# Editing a nanobody against ammonia monooxygenase

The starting design was a 123-residue nanobody modelled against ammonia monooxygenase, of which the sequence below may be one domain. All structures and binding effects described here were computed rather than measured in a laboratory.

Target sequence: MSGFVRLSPVLERSGDKIFFECPGCQMLHGINVESDAYPRWTWNGSVDRPTFQPSVLVRYPWRLLASGEREQVTCHSFVTDGRIQFLDDCTHALAGQTVDLPELES

Starting nanobody: EVQLVESGGGLVQPGGSLRLSCAASGFTFSRFIMGWFRQAPGQEREFVALISDTGDSTDYSDSARGRFTISRDNAKNTVYLQMNSLKPEDTGVYFCAALILPFRGGRYDDAYWGQGTQVTVSS

This is the structural model for those sequences.
């Protein structure tokens, strides 16, 4: 039940969630597309060129940097037709850019 | 299969120390924020500590800060919780978690969970 199943070069499934790699965060994002639990995203059903609605907002826990400063990380995006559009409130280097979803490592 | 297996719990006197370990398999460990949570009987599961995917950032609950240290070894797919200066209030089942992003509104309930390891602090 809890294993990952590769759906395409860009998507995996585990349980009720679809996972993709976020190139801004360089981490996986898992979104609920199946159950009635909140929050839920609609998915166009395409494994190669996915669209998810609404936007994907990720806020990381605080990071304590070597300098002693704390950094709150925000990643905010739309995934449309296999591309990820990062909004300007992202705290990573791809803020404001749109790129193709990267292929998942295996 | 995603598996998280905690170990290192036990019975300890107040003021003592324990080191918990959580061995992970079935997923790309280095891609996940990891955390420790605990639950006393009749209580909701509560946040204890988080660690970033790289291990360079950590966060703690107020009760853990200064006494507990979370760390990880991505080569061994293992996350640790060093618990010092233990108090009876620290008694509970400690769960390892791999957080599933996104999470919203400060909620940490969307995760892969281990089965837990019992920590009991009593004289």
């Amino acid at each position: 039940m809890s294993g990952f199943v590769r759906l395409s070069p860009v998507l995996e499934r585990s349980g009720d969630k679809i996972f993709f790699e976020c190139p801004g965060c360089q981490m996986l994002h898992g979104i609920n597309v199946e159950s009635d639990a909140y929050p839920r995203w609609t998915w166009n059903g395409s494994v190669d060129r996915p669209t998810f609605q609404p936007s994907v907002l990720v806020r990381y826990p605080w990071r304590l940097l070597a300098s002693g400063e704390r950094e709150q990380v925000t990643c905010h995006s739309f995934v449309t037709d296999g591309r990820i559009q990062f909004l300007d409130d992202c705290t990573h280097a791809l803020a404001g850019q749109t790129v193709d979803l990267p292929e998942l490592e295996s | 299969e995603v598996q998280l297996v905690e170990s290192g719990g036990g019975l300890v006197q107040p003021g003592g120390s324990l080191r918990l370990s959580c061995a992970a398999s079935g997923f790309t460990f280095s891609r996940f924020i990891m955390g420790w949570f605990r639950q006393a009987p009749g209580q909701e599961r509560e946040f204890v500590a988080l660690i970033s995917d790289t291990g360079d950032s950590t966060d703690y609950s107020d009760s853990a800060r200064g006494r507990f240290t979370i760390s990880r070894d991505n080569a061994k797919n293992t996350v640790y919780l060093q618990m010092n200066s233990l108090k009876p209030e620290d008694t509970g089942v400690y769960f390892c978690a791999a957080l599933i992003l996104p999470f919203r509104g400060g909620r940490y309930d969307d995760a892969y969970w281990g089965q837990g390891t019992q920590v009991t602090v009593s004289s």

Residues are numbered sequentially along each chain, not by an antibody scheme.

The nanobody sat mainly against the target's strands. In CDR3, I100 lay against target K17, F19 and G30, L101 made a backbone hydrogen bond with target G30, and P102 met target W41, V56 and V58. From CDR1 and CDR2, F32, I33 and D53 together covered target F19, M27 and L28. Salt bridges joined binder R31 to target E21 and E105, and binder D110 to target K17. Binder V2, F27 and Y112 gathered around target F4.

Each mutant was built on the running best, initially this design, and compared with it.

## 1. R107H

R107H, in CDR3, was predicted to weaken binding and was dropped. The arginine had no stable contact with the target, yet the mutant could not be placed reliably. The contacts did not explain this loss.

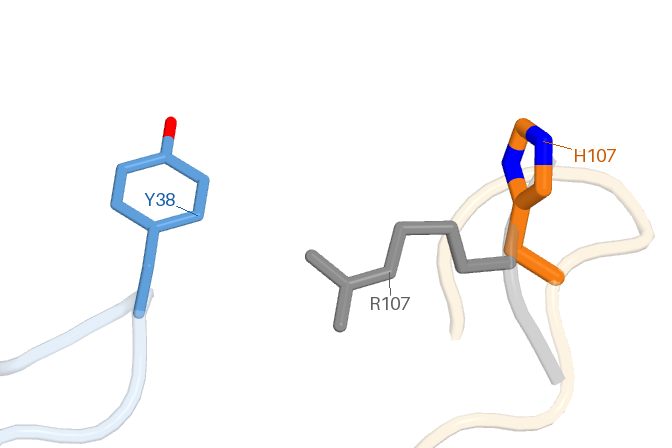
R107H near target Y38, with the old side chain in gray, the new one in orange and target residues in blue. Here and below, any dashes link polar atoms that lie close in one sampled model; the discussion ignores those that don't recur across predictions.

## 2. I100N

With I100N in CDR3, predicted affinity decreased sharply. Isoleucine had rested against target K17, F19 and G30, whereas asparagine gave no dependable binding mode. A polar amide probably made a poor partner for the phenyl ring and the lysine's hydrocarbon stem. I100 stayed.

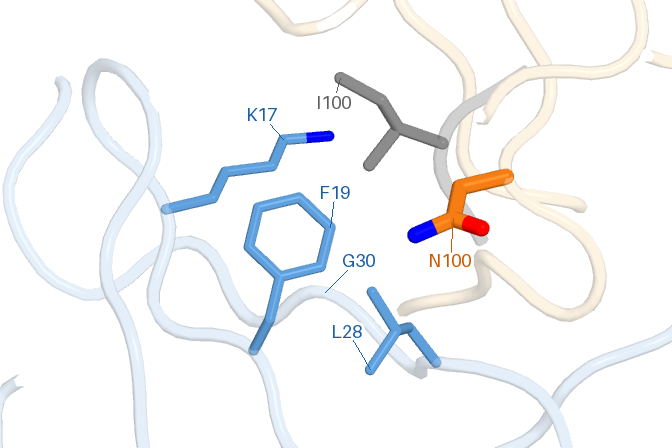
I100N with target K17, F19, L28 and G30.

## 3. I33M/P102F

I33M/P102F was predicted to be strongly deleterious and was discarded. Binder I33 had touched target M27, and P102 had nestled against target W41, V56 and V58. The mutant's placement was uncertain. Phenylalanine may have crowded that patch or loosened CDR3, but its effect could not be separated from the methionine's.

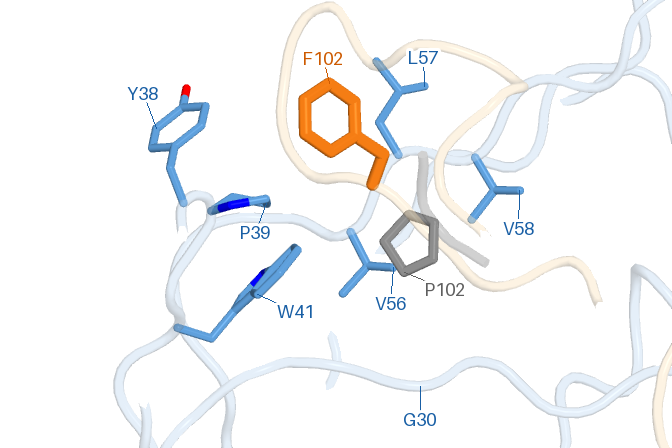
P102F among target residues including W41, V56 and V58.

## 4. R31K/I100A

R31K/I100A was predicted to weaken binding greatly, leaving the running best unchanged. No reliable complex emerged. Lysine preserved the charge that binder R31 had offered target E21 and E105, while alanine removed most of the side chain lying on target F19. Chemistry made I100A the likelier cause, though this pair alone could not show it.

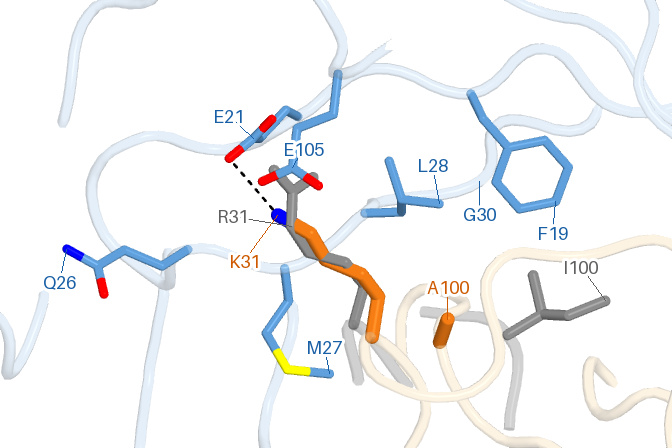
R31K/I100A with target residues including F19, E21, L28 and E105.

## 5. R31M/I100Q

Predicted affinity decreased steeply with R31M/I100Q, and neither edit was kept. Methionine could not form the salt bridges to target E21 and E105, and glutamine put a polar group where isoleucine had met target F19. Either change could explain why the model found no convincing fit.

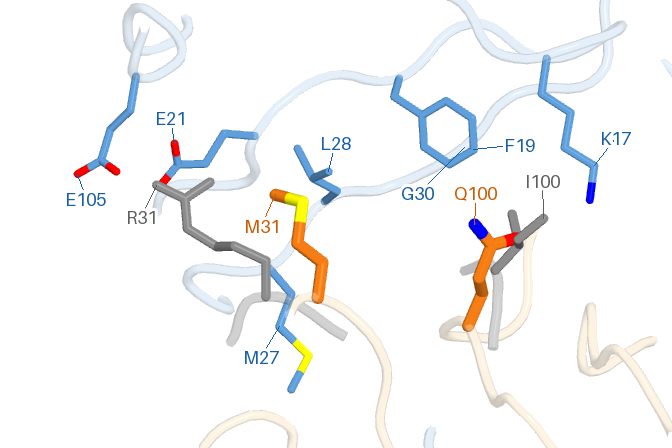
R31M/I100Q with target residues including K17, F19, E21 and E105.

## 6. R31K/R104M

R31K/R104M was predicted to strengthen binding and became the running best. In CDR1, K31 kept both salt bridges and the contact with target L28, although it no longer packed against target E21. In CDR3, neither R104 nor M104 engaged the target consistently, so the contacts did not reveal which edit helped. Lysine's acceptability here did point further toward I100A as the problem in mutant 4.

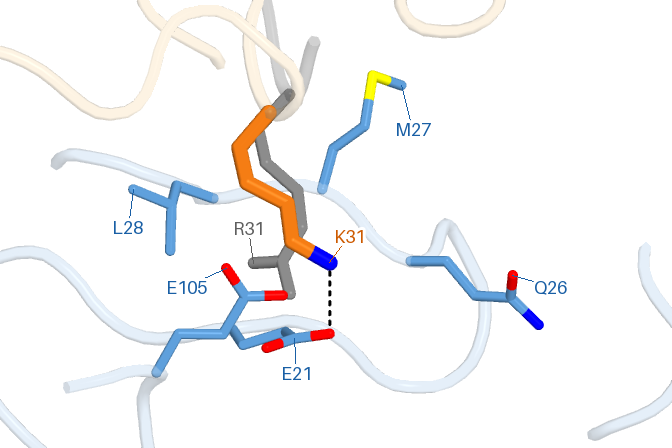
R31K with target E21, Q26, M27, L28 and E105.

## 7. G26V/D53E

G26V/D53E was predicted to be highly deleterious and was set aside. Binder G26, in CDR1, had only grazed target F4, while D53, in CDR2, had leaned on target M27. The mutant had no well-defined position. Valine may have restricted the backbone, or the longer glutamate may have fitted badly beside M27.

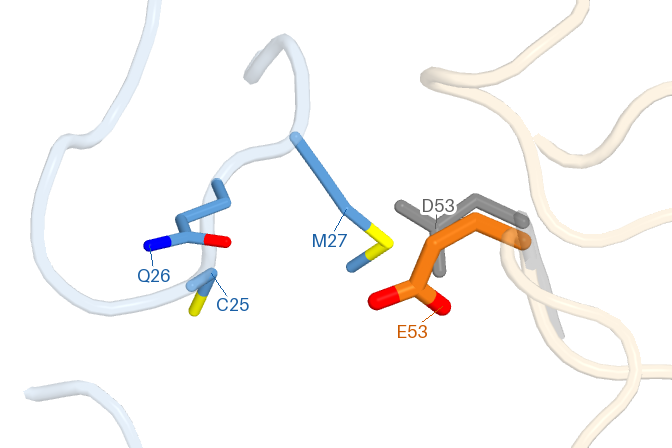
D53E beside target C25, Q26 and M27.

## 8. I33E

I33E, in CDR1, was predicted to weaken binding severely. In the running best, I33 contacted target M27, Y60 and W62, but with glutamate no trustworthy arrangement was found. Burying a carboxylate among these largely nonpolar side chains would probably cost hydration without supplying a partner charge. Isoleucine was retained.

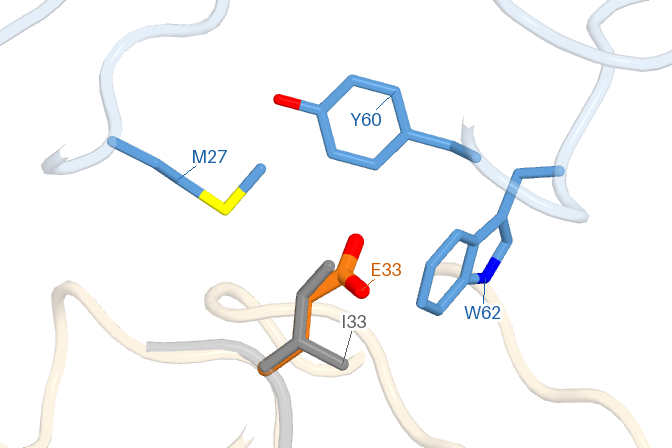
I33E laid onto the earlier design's pose, with target M27, Y60 and W62.

## 9. G26I/S52T

Predicted affinity decreased with G26I/S52T, so the pair was dropped. Binder I26 brushed target F4 just as glycine had. In CDR2, T52 lost serine's contact with target W62, and binder L50 and S57 came away from target P61 and W62, respectively. A new salt bridge from binder D59 to target R70 apparently did not compensate, though neither edit could be blamed alone.

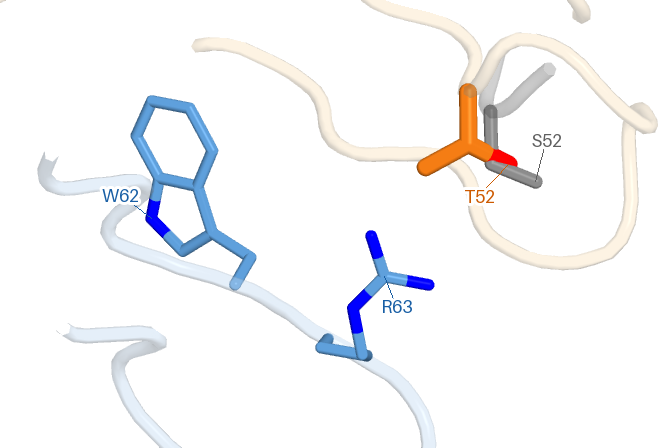
S52T near target W62 and R63.

## 10. S57W/D59Q

The CDR2 pair S57W/D59Q was predicted to be strongly deleterious and was not kept. Binder S57 had rested on target W62, and D59 had skimmed target P61 and R70. The new complex was too uncertain to interpret. Tryptophan's bulk or the loss of a negative charge near R70 could have been responsible.

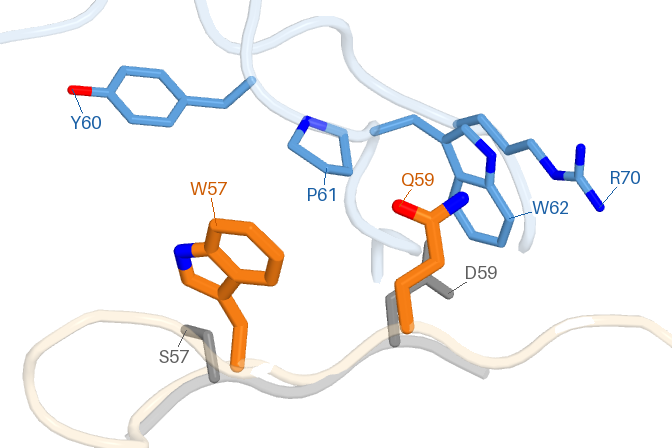
S57W/D59Q with target Y60, P61, W62 and R70.

## 11. I33P

I33P was predicted to weaken binding, and I33 again stayed. Proline held on to target M27 but lost Y60 and W62, while binder F32 picked up target F4. The compact ring seemed better tolerated than glutamate, yet too short to reach the two aromatics.

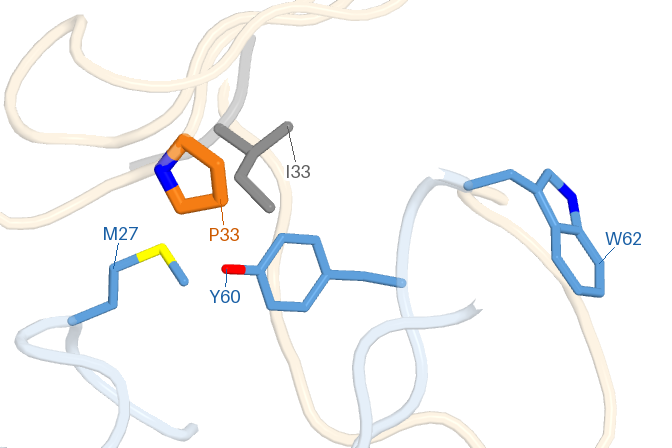
I33P with target M27, Y60 and W62.

## 12. S52T/F103S

Predicted affinity increased with S52T/F103S, and both edits joined the running best. Binder T52 only brushed target Y60 and W62, and S103, in CDR3, gave up phenylalanine's marginal contact with target R59.

The gains lay elsewhere. Binder D56 formed a salt bridge with target R63, S57 hydrogen-bonded to the backbone of target L64, and Y112 reached target S2, although binder L101 lost target M27 and H29. This suggested that the loops had resettled. Since S52T also appeared in the deleterious mutant 9, it could not be assumed helpful by itself.

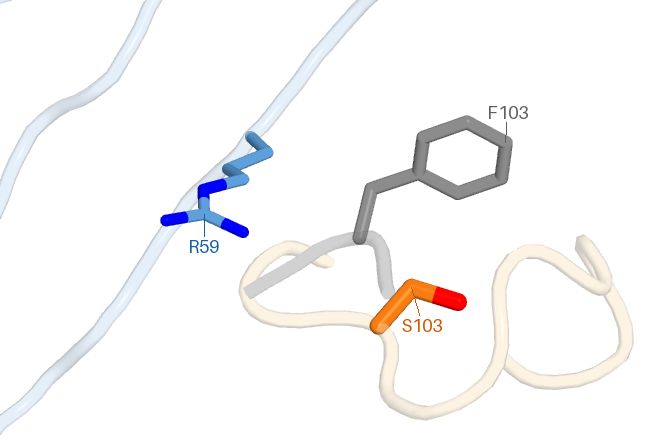
F103S near target R59.

## 13. P102N

P102N, in CDR3, was predicted to be deleterious and was discarded. Proline had contacted target I31, W41, V56 and V58. Asparagine kept only W41 and added a hydrogen bond to the backbone of target G30. Binder L101 regained target M27 and H29, but binder V2 lost target S2, and K31 lost target M27. The new hydrogen bond apparently did not repay the lost nonpolar packing.

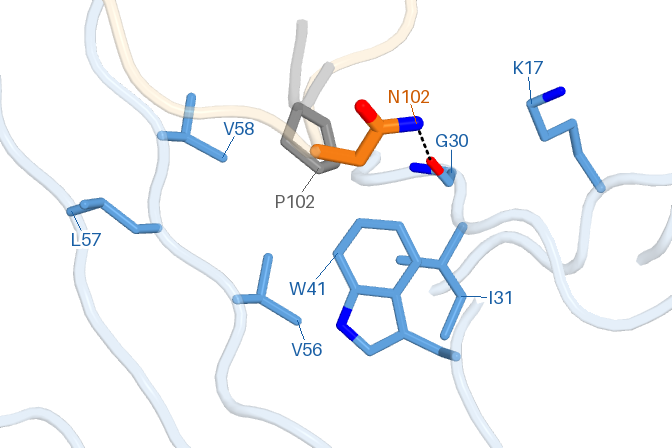
P102N with target residues including G30, I31, W41, V56 and V58.

## 14. D53E/D110T

D53E/D110T was predicted to weaken binding greatly and was not carried forward. Threonine removed the charge that had paired binder D110 with target K17, and glutamate lengthened the side chain beside target M27. As in mutant 7, no reliable placement resulted. That cast suspicion on D53E, although neither mutant isolated it.

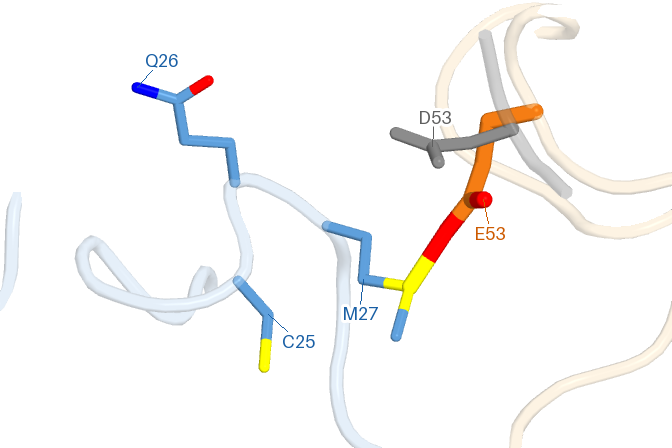
D53E with target C25, Q26 and M27.

## 15. I100F

With I100F, predicted affinity decreased sharply, so isoleucine remained. Its fit against target K17, F19 and G30 gave way to an ill-defined complex. Phenylalanine is also hydrophobic, which suggested that this site selected for size and shape as well as nonpolar character.

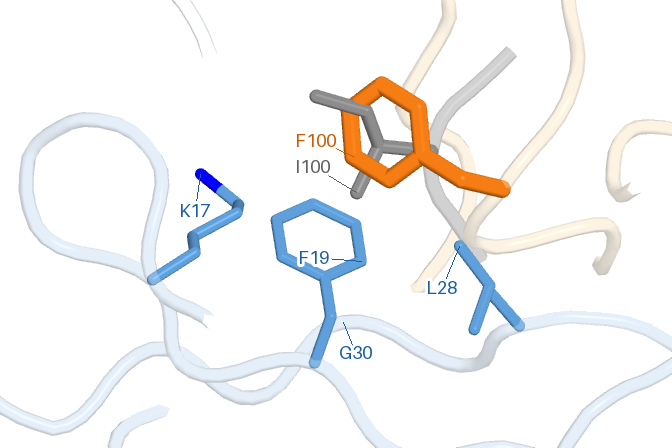
I100F with target K17, F19, L28 and G30.

## 16. F32L/I33L

The CDR1 pair F32L/I33L was predicted to be highly deleterious and was dropped. Binder F32 had covered target F19 and L28, and I33 had met target M27 and Y60. The mutant could not be positioned with confidence. Both edits looked conservative, but losing a flat ring or moving a branch point may have spoiled a close fit.

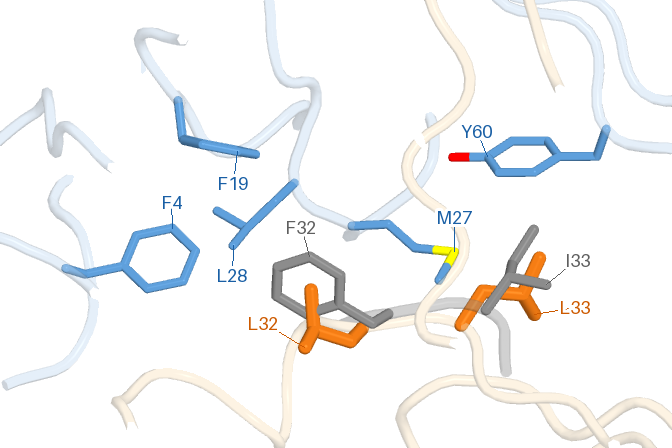
F32L/I33L with target F4, F19, M27, L28 and Y60.

## 17. D53N

D53N, in CDR2, was predicted to strengthen binding greatly and became the running best. Asparagine kept the contact with target M27 and added a hydrogen bond to the backbone of target Q26. It is about the size of aspartate, but is neutral and can donate a hydrogen bond, which probably suited this spot. Binder K31 also gained packing against target E21, and M104 against target Y38, while the salt bridge from binder D56 to target R63 disappeared.

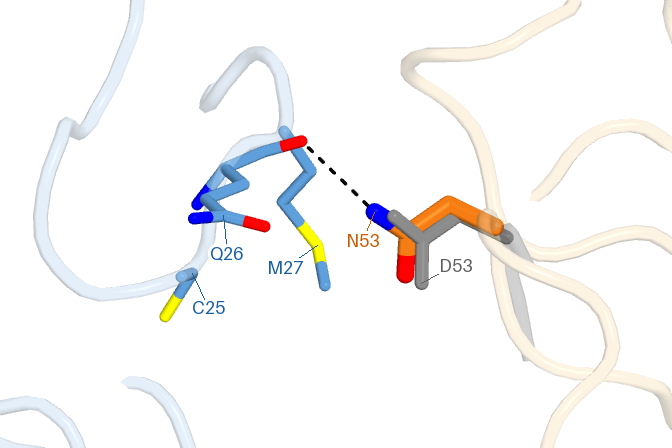
D53N beside target C25, Q26 and M27.

## What this target wants from a binder

The overall best was R31K/S52T/D53N/F103S/R104M, with a confidently modelled interface and a predicted affinity far above that of the start.

Final nanobody: EVQLVESGGGLVQPGGSLRLSCAASGFTFSKFIMGWFRQAPGQEREFVALITNTGDSTDYSDSARGRFTISRDNAKNTVYLQMNSLKPEDTGVYFCAALILPSMGGRYDDAYWGQGTQVTVSS

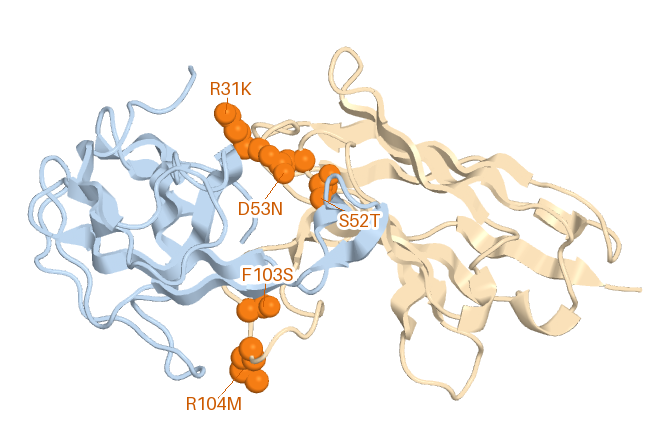
The final complex, with the target in pale blue, the binder in pale orange and side chains that differ from the start as orange spheres.

The predictions favored a closely fitted nonpolar core. Binder I100 lay on target K17 and F19, P102 on target I31, W41, V56 and V58, and I33 on target M27 and Y60. Every single edit at these positions was predicted to be deleterious. Binder F32 extended the core over target F19 and L28, and the backbones of binder K31 and L101 hydrogen-bonded to target L28 and G30, respectively.

Around that core, the clearest predicted gain came from a small neutral amide at binder position 53, facing the backbone of target Q26. The favored designs also kept a positive residue at 31 for target E21 and E105, and a negative one at 110 for target K17, although neither charge was removed in isolation.

The predictions argued against polar or bulkier replacements for binder I100, an acid or proline at 33, and trading the packing of P102 for a hydrogen bond. Paired edits also cautioned, less conclusively, against glutamate at 53 and large aromatics at 57 or 102.